Nanobody edits against large ribosomal subunit protein bL21c

The target was large ribosomal subunit protein bL21c: MLYAIIEASGKQLWIEPGFFYDLNRIEANPGDSIFFERVLLVKNNEEILVGNPCLSRVKVEATVLRHLRAKKVLVYKMKPKKGTRLKQGHRQDLTRIMINSIHINNKVVTK

The starting binder was this nanobody, numbered sequentially along its chain: QVQLVESGGGLVQAGGSLRLSCAASESLSNLNSMGWFRQAPGPEREFVATITLTEFILYYRNSVKGRFTISRDNAKNTVYLQMNNMKPEDTAVYYCAASKRPYTLRAEEFAYWGQGTQVTVSS

Backbone model:
């Protein structure tokens, strides 16, 4: 069992190599590799490494898959309102990433 | 107006290492991104490495990945580029760049630039 907990998009995410996740917009092109530096924990089979608060020798490599926008969220009010208040739709800009690998001491860790 | 000052350039033999520094005139917390670009003899300035200062996501040009490491020291308002296992093709003027905007992965999107520092790798 191989996974990590990273801090990204203002929250903690449990990630595994080979899975994809949607994060707040990241300034990178689809197909590019990026690295997450804020890694809080790594579970590698029976070994658990816990950061204080982050593991300094651990990075998580990911590939940017695409950019997208979350579904529209309408804020509050049951009654459609008037010209004094425009539609308050909000759609979060997101980036879908694929987790490639976890690196410990610059070496890729395999399941 | 953000001012950037690079240092640490110079001559190094192939396989050697150099560390570049870029000191910013204001707190790194006021910036969205910082990074390094380089211009070899020839027409084009190329991306080398960037770090987002809001999320600490690292991004490297493929040809330097594994050899170069970008880092920061918030107390000194400084970003570093550690260059290991250097090759003659790494010879260039290295520029530090910064942006306060969230969409800054291209050189033309960076608003603030240093004067550049020469890095030369001898064979």
């Amino acid at each position: 069992m191989l996974y990590a907990i990273i801090e990204a998009s203002g929250k903690q995410l449990w990630i595994e190599p080979g899975f994809f996740y949607d994060l707040n917009r990241i300034e990178a092109n689809p197909g590019d590799s990026i690295f997450f530096e804020r890694v809080l924990l790594v579970k590698n089979n029976e070994e658990i490494l816990v950061g204080n608060p982050c593991l300094s020798r651990v990075k998580v490599e990911a590939t940017v898959l695409r950019h997208l926008r979350a579904k529209k969220v309408l804020v509050y009010k049951m009654k459609p309102k008037k010209g004094t208040r425009l539609k308050q739709g909000h759609r979060q800009d997101l980036t879908r990433i694929m987790i490639n690998s976890i690196h410990i001491n610059n070496k890729v860790v395999t399941k | 107006q953000v001012q950037l000052v690079e240092s640490g350039g110079g001559l190094v033999q192939a396989g050697g290492s150099l560390r570049l520094s870029c000191a910013a005139s204001e707190s790194l917390s006021n910036l969205n991104s910082m990074g390094w670009f380089r211009q070899a003899p020839g027409p084009e300035r190329e991306f080398v490495a960037t770090i987002t200062l809001t999320e600490f996501i690292l991004y490297y040009r493929n040809s330097v990945k594994g050899r170069f490491t970008i880092s920061r020291d918030n107390a000194k308002n400084t970003v570093y580029l550690q260059m290991n296992n250097m090759k003659p093709e790494d010879t260039a003027v290295y520029y530090c760049a910064a942006s306060k905007r969230p969409y800054t992965l291209r050189a033309e999107e960076f608003a603030y630039w240093g004067q550049g520092t020469q890095v030369t790798v001898s064979s």

Every complex described here was modeled, so structures and binding outcomes alike are predictions rather than measurements.

1. With Ile57Phe + Tyr103Leu made, predicted recognition of the target deteriorated sharply from that of the starting design, the first template. Binder Ile57, in CDR2, had nestled against the target's hydrophobic Ile26, Ile34 and Phe36, while Tyr103, in CDR3, only grazed target Arg25 and Glu27. The mutant could not be placed reliably on the target. A phenyl ring may have been too bulky at 57, but either edit could have been responsible.

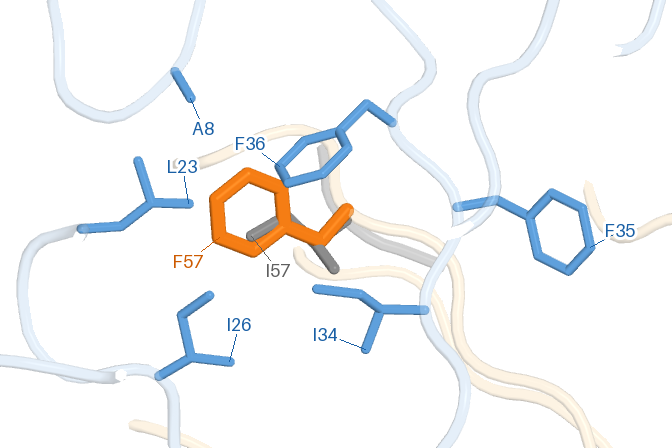
Ile57Phe near target Ile26, Ile34 and Phe36, with the old side chain gray, the new one orange and the target's residues blue. Only one of the repeated predictions is pictured each time, with dashes for its possible hydrogen bonds; the text follows the consensus of the predictions, so the two can differ.

2. As for Ile57Glu + Leu58Thr, predicted binding suffered badly, and no dependable complex emerged. Binder Leu58 had rested on target Phe35 and Lys59 and made a backbone-to-backbone hydrogen bond with Phe35. The pair put a charge into hydrophobic surroundings at 57 and shortened the side chain at 58, both plausible costs.

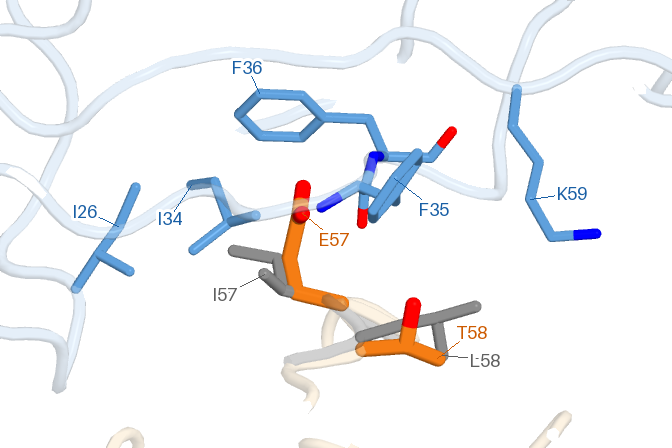
Ile57Glu + Leu58Thr laid onto the template's pose, near target Ile26, Ile34, Phe35, Phe36 and Lys59.

3. Given Phe56Tyr, the binder was predicted to bind the target far better. This CDR2 residue had leaned on target Arg38. Tyrosine kept that contact, also lay against Glu37 and formed a backbone-to-backbone hydrogen bond with it. The added hydroxyl did not make that bond, so it may have helped indirectly, by seating the ring and main chain better beside this charged loop. The mutant became the template.

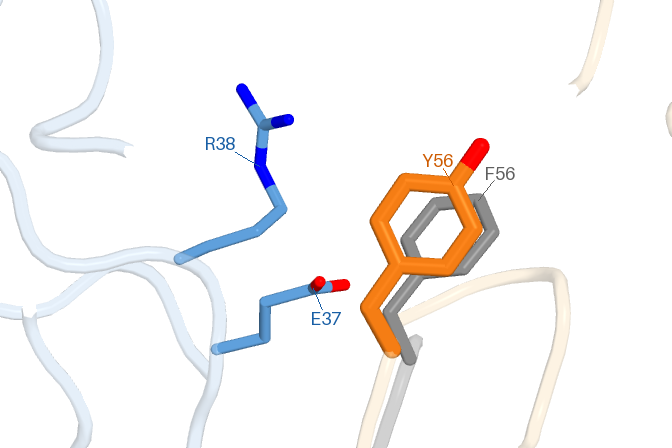
Phe56Tyr beside target Glu37 and Arg38.

4. Tyr59Ile was worth a look because it impaired predicted binding. In the template, CDR2's Tyr59 lay against target Ala28, Asp32 and Ile34 and hydrogen-bonded to Asn29 and Asp32. Isoleucine merely brushed the area. Binder Tyr60 gained a backbone hydrogen bond with target Ser33, but Ile57 lost its packing with Ile26 and Ile34, and Leu58 with target Lys59. A branched side chain apparently could not replace the broad ring, and Tyr59 stayed.

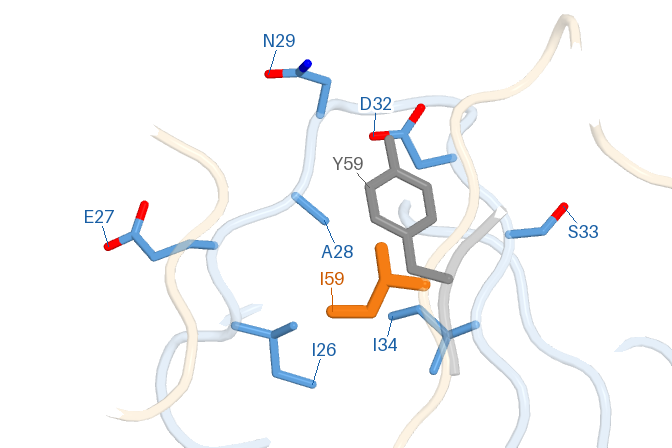
Tyr59Ile among target Ile26, Ala28, Asn29, Asp32 and Ile34.

5. Against the template, the Leu58Asp mutant lost heavily on predicted affinity, and its position on the target was uncertain. Leucine had covered target Phe35 and reached Lys59. Aspartate might in principle pair with a lysine, but it is short and costly to strip of water, which probably made it a poor partner for the Phe35 ring.

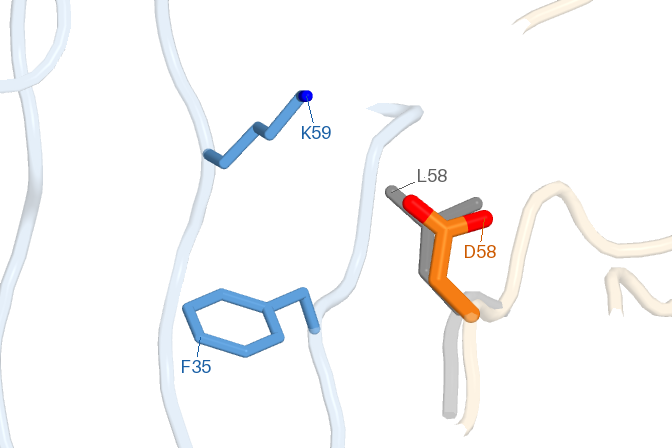
Leu58Asp laid onto the template's pose, beside target Phe35 and Lys59.

6. For the Ile51Met mutant, expected binding was weaker than the template's. Binder Ile51, at the start of CDR2, had only skimmed target Glu37, and methionine kept no consistent contact, although binder Tyr59 gained one with target Ile26. These small shifts did not explain the loss. Isoleucine, which was retained, may have mattered more for supporting the loop.

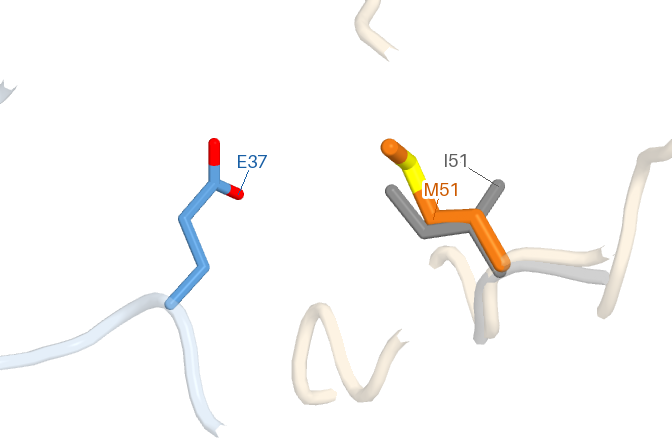
Ile51Met near target Glu37.

7. When Ile57Met was made, predicted recognition deteriorated greatly. The packing of Ile57 against target Ile26, Ile34 and Phe36 gave way to a complex that could not be modeled with confidence. Methionine is also hydrophobic, so that property alone was evidently insufficient. The site may prefer a compact side chain branched at the beta carbon, a shape that also suits an extended backbone.

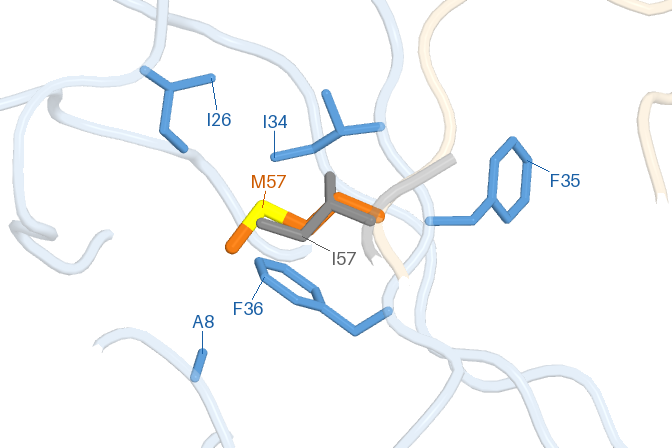
Ile57Met near target Ile26, Ile34 and Phe36.

8. In the case of Pro102Arg, predicted binding suffered. The CDR3 proline had made only a glancing contact with target Glu27, whereas arginine lay along it and formed a salt bridge. The contacts therefore did not account for the result. An exposed salt bridge often earns little, and losing proline may have loosened the loop. The template kept Pro102.

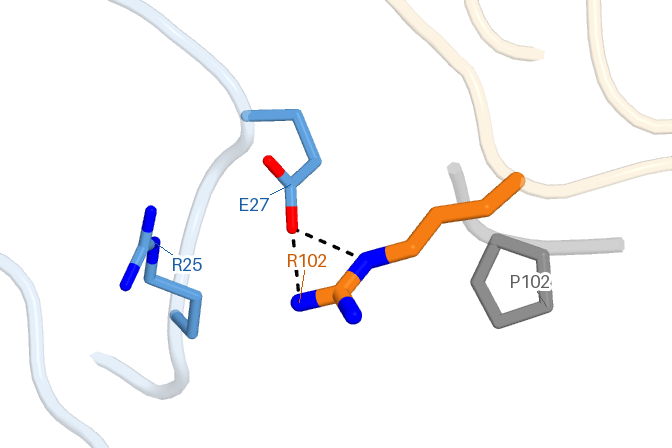
Pro102Arg near target Arg25 and Glu27.

9. Given Leu58Ala + Tyr103Arg, the binder was expected to bind much worse. Ala58 preserved the backbone hydrogen bond with target Phe35 but gave up leucine's packing with Phe35 and Lys59. Arg103 pressed against target Glu27, which tyrosine had scarcely reached, and hydrogen-bonded to the backbone of Arg25. The lost packing at 58 was a plausible cause, though the two edits were not separated.

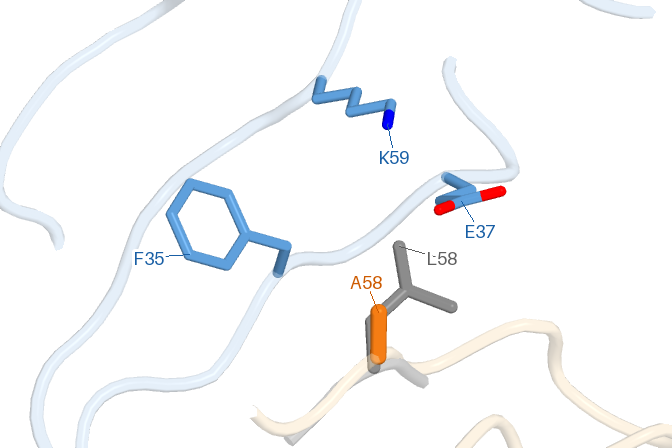
Leu58Ala near target Phe35, Glu37 and Lys59.

10. Ile57Glu, this time alone, merited a look because it severely impaired predicted binding. No trustworthy arrangement replaced the one in which Ile57 met target Ile26, Ile34 and Phe36. The edit was thus damaging without Leu58Thr, probably because these nonpolar side chains offered a carboxylate nothing in exchange for its lost water.

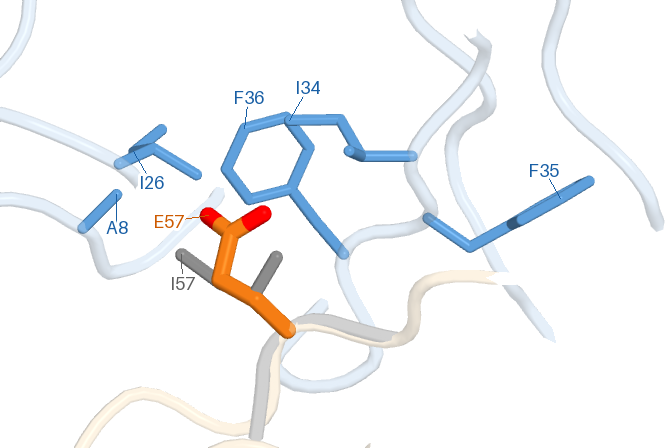
Ile57Glu laid onto the template's pose, near target Ile26, Ile34 and Phe36.

11. Against the template, the Leu58Tyr mutant won on predicted affinity. Tyrosine kept the backbone bond and packing with target Phe35, and traded the Lys59 contact for packing and a hydrogen bond with Glu37. A ring with a polar tip seemed to suit these aromatic and acidic neighbors. Elsewhere, binder Glu55 gained contact with target Ala8 and a hydrogen bond to the Gly10 backbone, and binder Tyr59 reached Ile26. Binder Ile57 lost its hold on Ile26 and Ile34, as did binder Lys65 on Phe35. This mutant became the template.

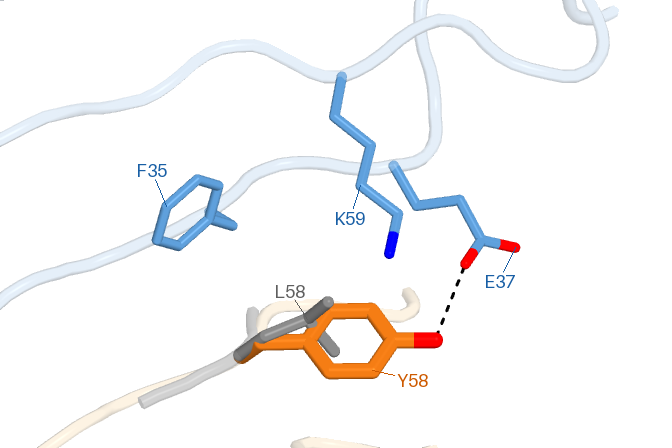
Leu58Tyr beside target Phe35, Glu37 and Lys59.

12. For Tyr58Arg + Leu105Ile, expected binding was far weaker than the template's, with no reliable placement of the binder. Tyr58 had spanned target Phe35 and Glu37, and CDR3's Leu105 had sat against target Ala28. Arginine could complement Glu37 in charge but may have fitted Phe35 poorly. The altered branching at 105 could also have contributed.

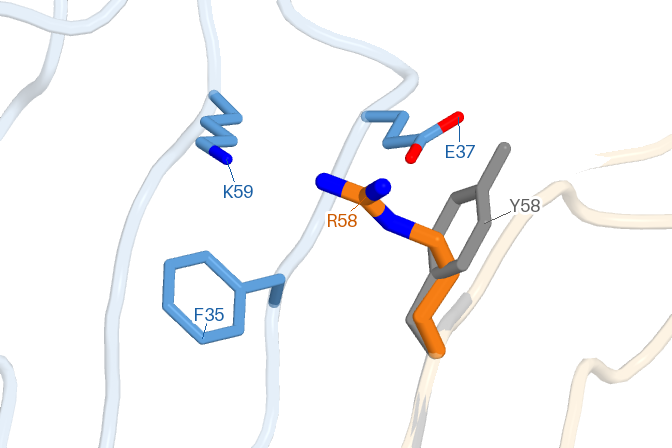
Tyr58Arg near target Phe35, Glu37 and Lys59.

13. Once Glu55Leu + Arg106His was made, predicted recognition fell steeply, and the modeled complex was unconvincing. Binder Glu55, in CDR2, had touched target Ala8 and hydrogen-bonded to the backbone of Ser9 and Gly10, something a leucine side chain cannot do. Arg106, in CDR3, had lain against target Glu27, and histidine is shorter and usually uncharged. Either loss could have mattered.

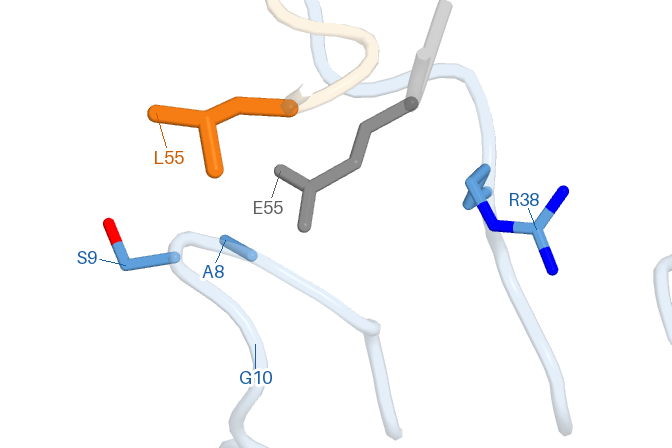
Glu55Leu near target Ala8, Ser9, Gly10 and Arg38.

14. On the matter of Tyr59Phe, predicted binding was essentially unaffected. By now binder Tyr59 rested on target Ile26 and Ile34 without its earlier hydrogen bonds, and phenylalanine did the same. Binder Tyr103 gained a hydrogen bond to the backbone of target Ser9. Together with Tyr59Ile, this suggested that the ring mattered and the hydroxyl was dispensable here. The template was unchanged.

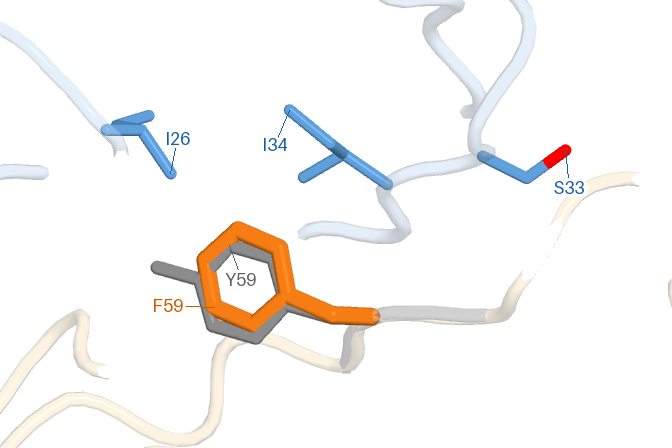
Tyr59Phe near target Ile26, Ser33 and Ile34.

15. Given Tyr58Asn + Leu105Arg, the binder was predicted to bind far worse, and it found no well-defined position. Asparagine can form hydrogen bonds but lacks the reach and surface with which Tyr58 had engaged target Phe35 and Glu37. Arginine put a long, charged side chain where Leu105 had met the small, nonpolar target Ala28. Their shares of the loss remained unknown.

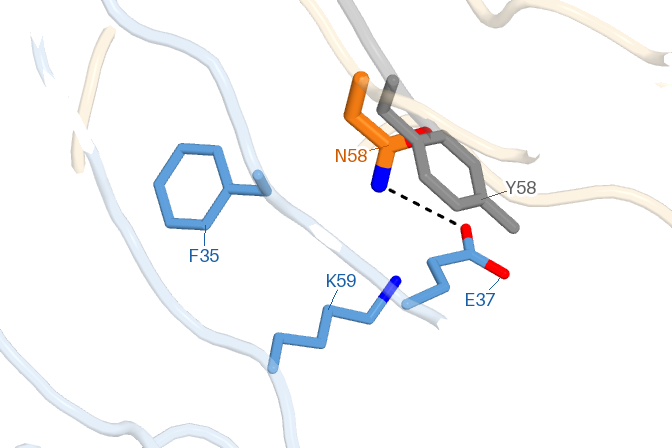
Tyr58Asn near target Phe35, Glu37 and Lys59.

16. Ile57Val + Tyr59Phe was worth a look because it improved predicted binding. Val57 kept isoleucine's remaining contact, with target Phe36, and Phe59 still covered Ile26 and Ile34. Binder Tyr103 gained both packing and a hydrogen bond with target Ser9. Since Tyr59Phe alone had been neutral, the gain pointed to valine, by itself or in concert with Phe59. Trimming one carbon while keeping the beta branch may have let the neighbors settle closer. Both edits were kept.

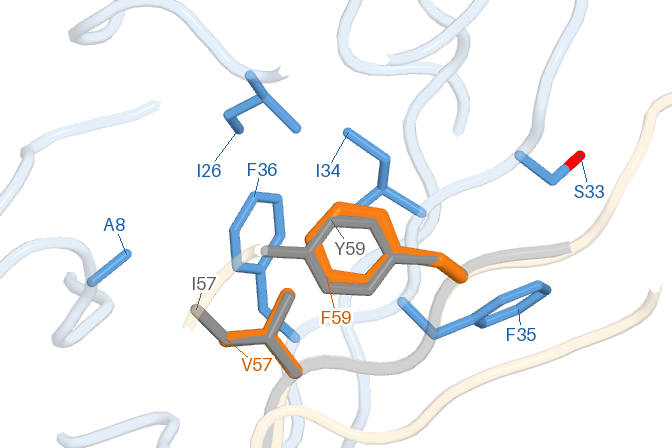
Ile57Val + Tyr59Phe near target Ile26, Ile34, Phe35 and Phe36.

That last mutant was the best overall, with a confidently modeled interface and far better predicted binding than the start. It carried Phe56Tyr + Ile57Val + Leu58Tyr + Tyr59Phe: QVQLVESGGGLVQAGGSLRLSCAASESLSNLNSMGWFRQAPGPEREFVATITLTEYVYFYRNSVKGRFTISRDNAKNTVYLQMNNMKPEDTAVYYCAASKRPYTLRAEEFAYWGQGTQVTVSS

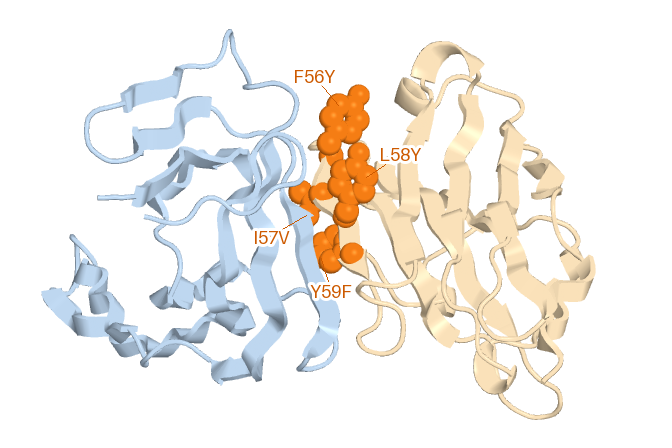
The whole final complex, with the target pale blue, the binder pale orange and the side chains that differ from the start as orange spheres.

The predictions favored a binder whose residues 56 to 60 ran alongside the target's strand and following loop, with Tyr56, Tyr58 and Tyr60 making backbone hydrogen bonds to target Glu37, Phe35 and Ser33, respectively. They favored tyrosine at 56 and 58 beside Glu37, a small beta-branched hydrophobic residue at 57 against Phe36, and an aromatic ring at 59 over Ile26 and Ile34. Around this core, binder Glu55 bonded to the backbone of target Ser9 and Gly10, and framework Arg72 formed a salt bridge with Glu37. CDR3's Tyr103, Leu105 and Arg106 met target Ser9 and Ile26, Ala28, and Glu27, respectively. None of these supporting residues was tested alone.

The predictions disfavored glutamate or methionine at 57, aspartate at 58, isoleucine at 59, and replacing Ile51 with methionine or Pro102 with arginine. Phenylalanine at 57 and the other small or charged residues at 58 also fared badly, though only in paired edits. New arginine contacts with target Glu27 accompanied weaker predicted binding, while the gains came from modest changes to side-chain fit within CDR2.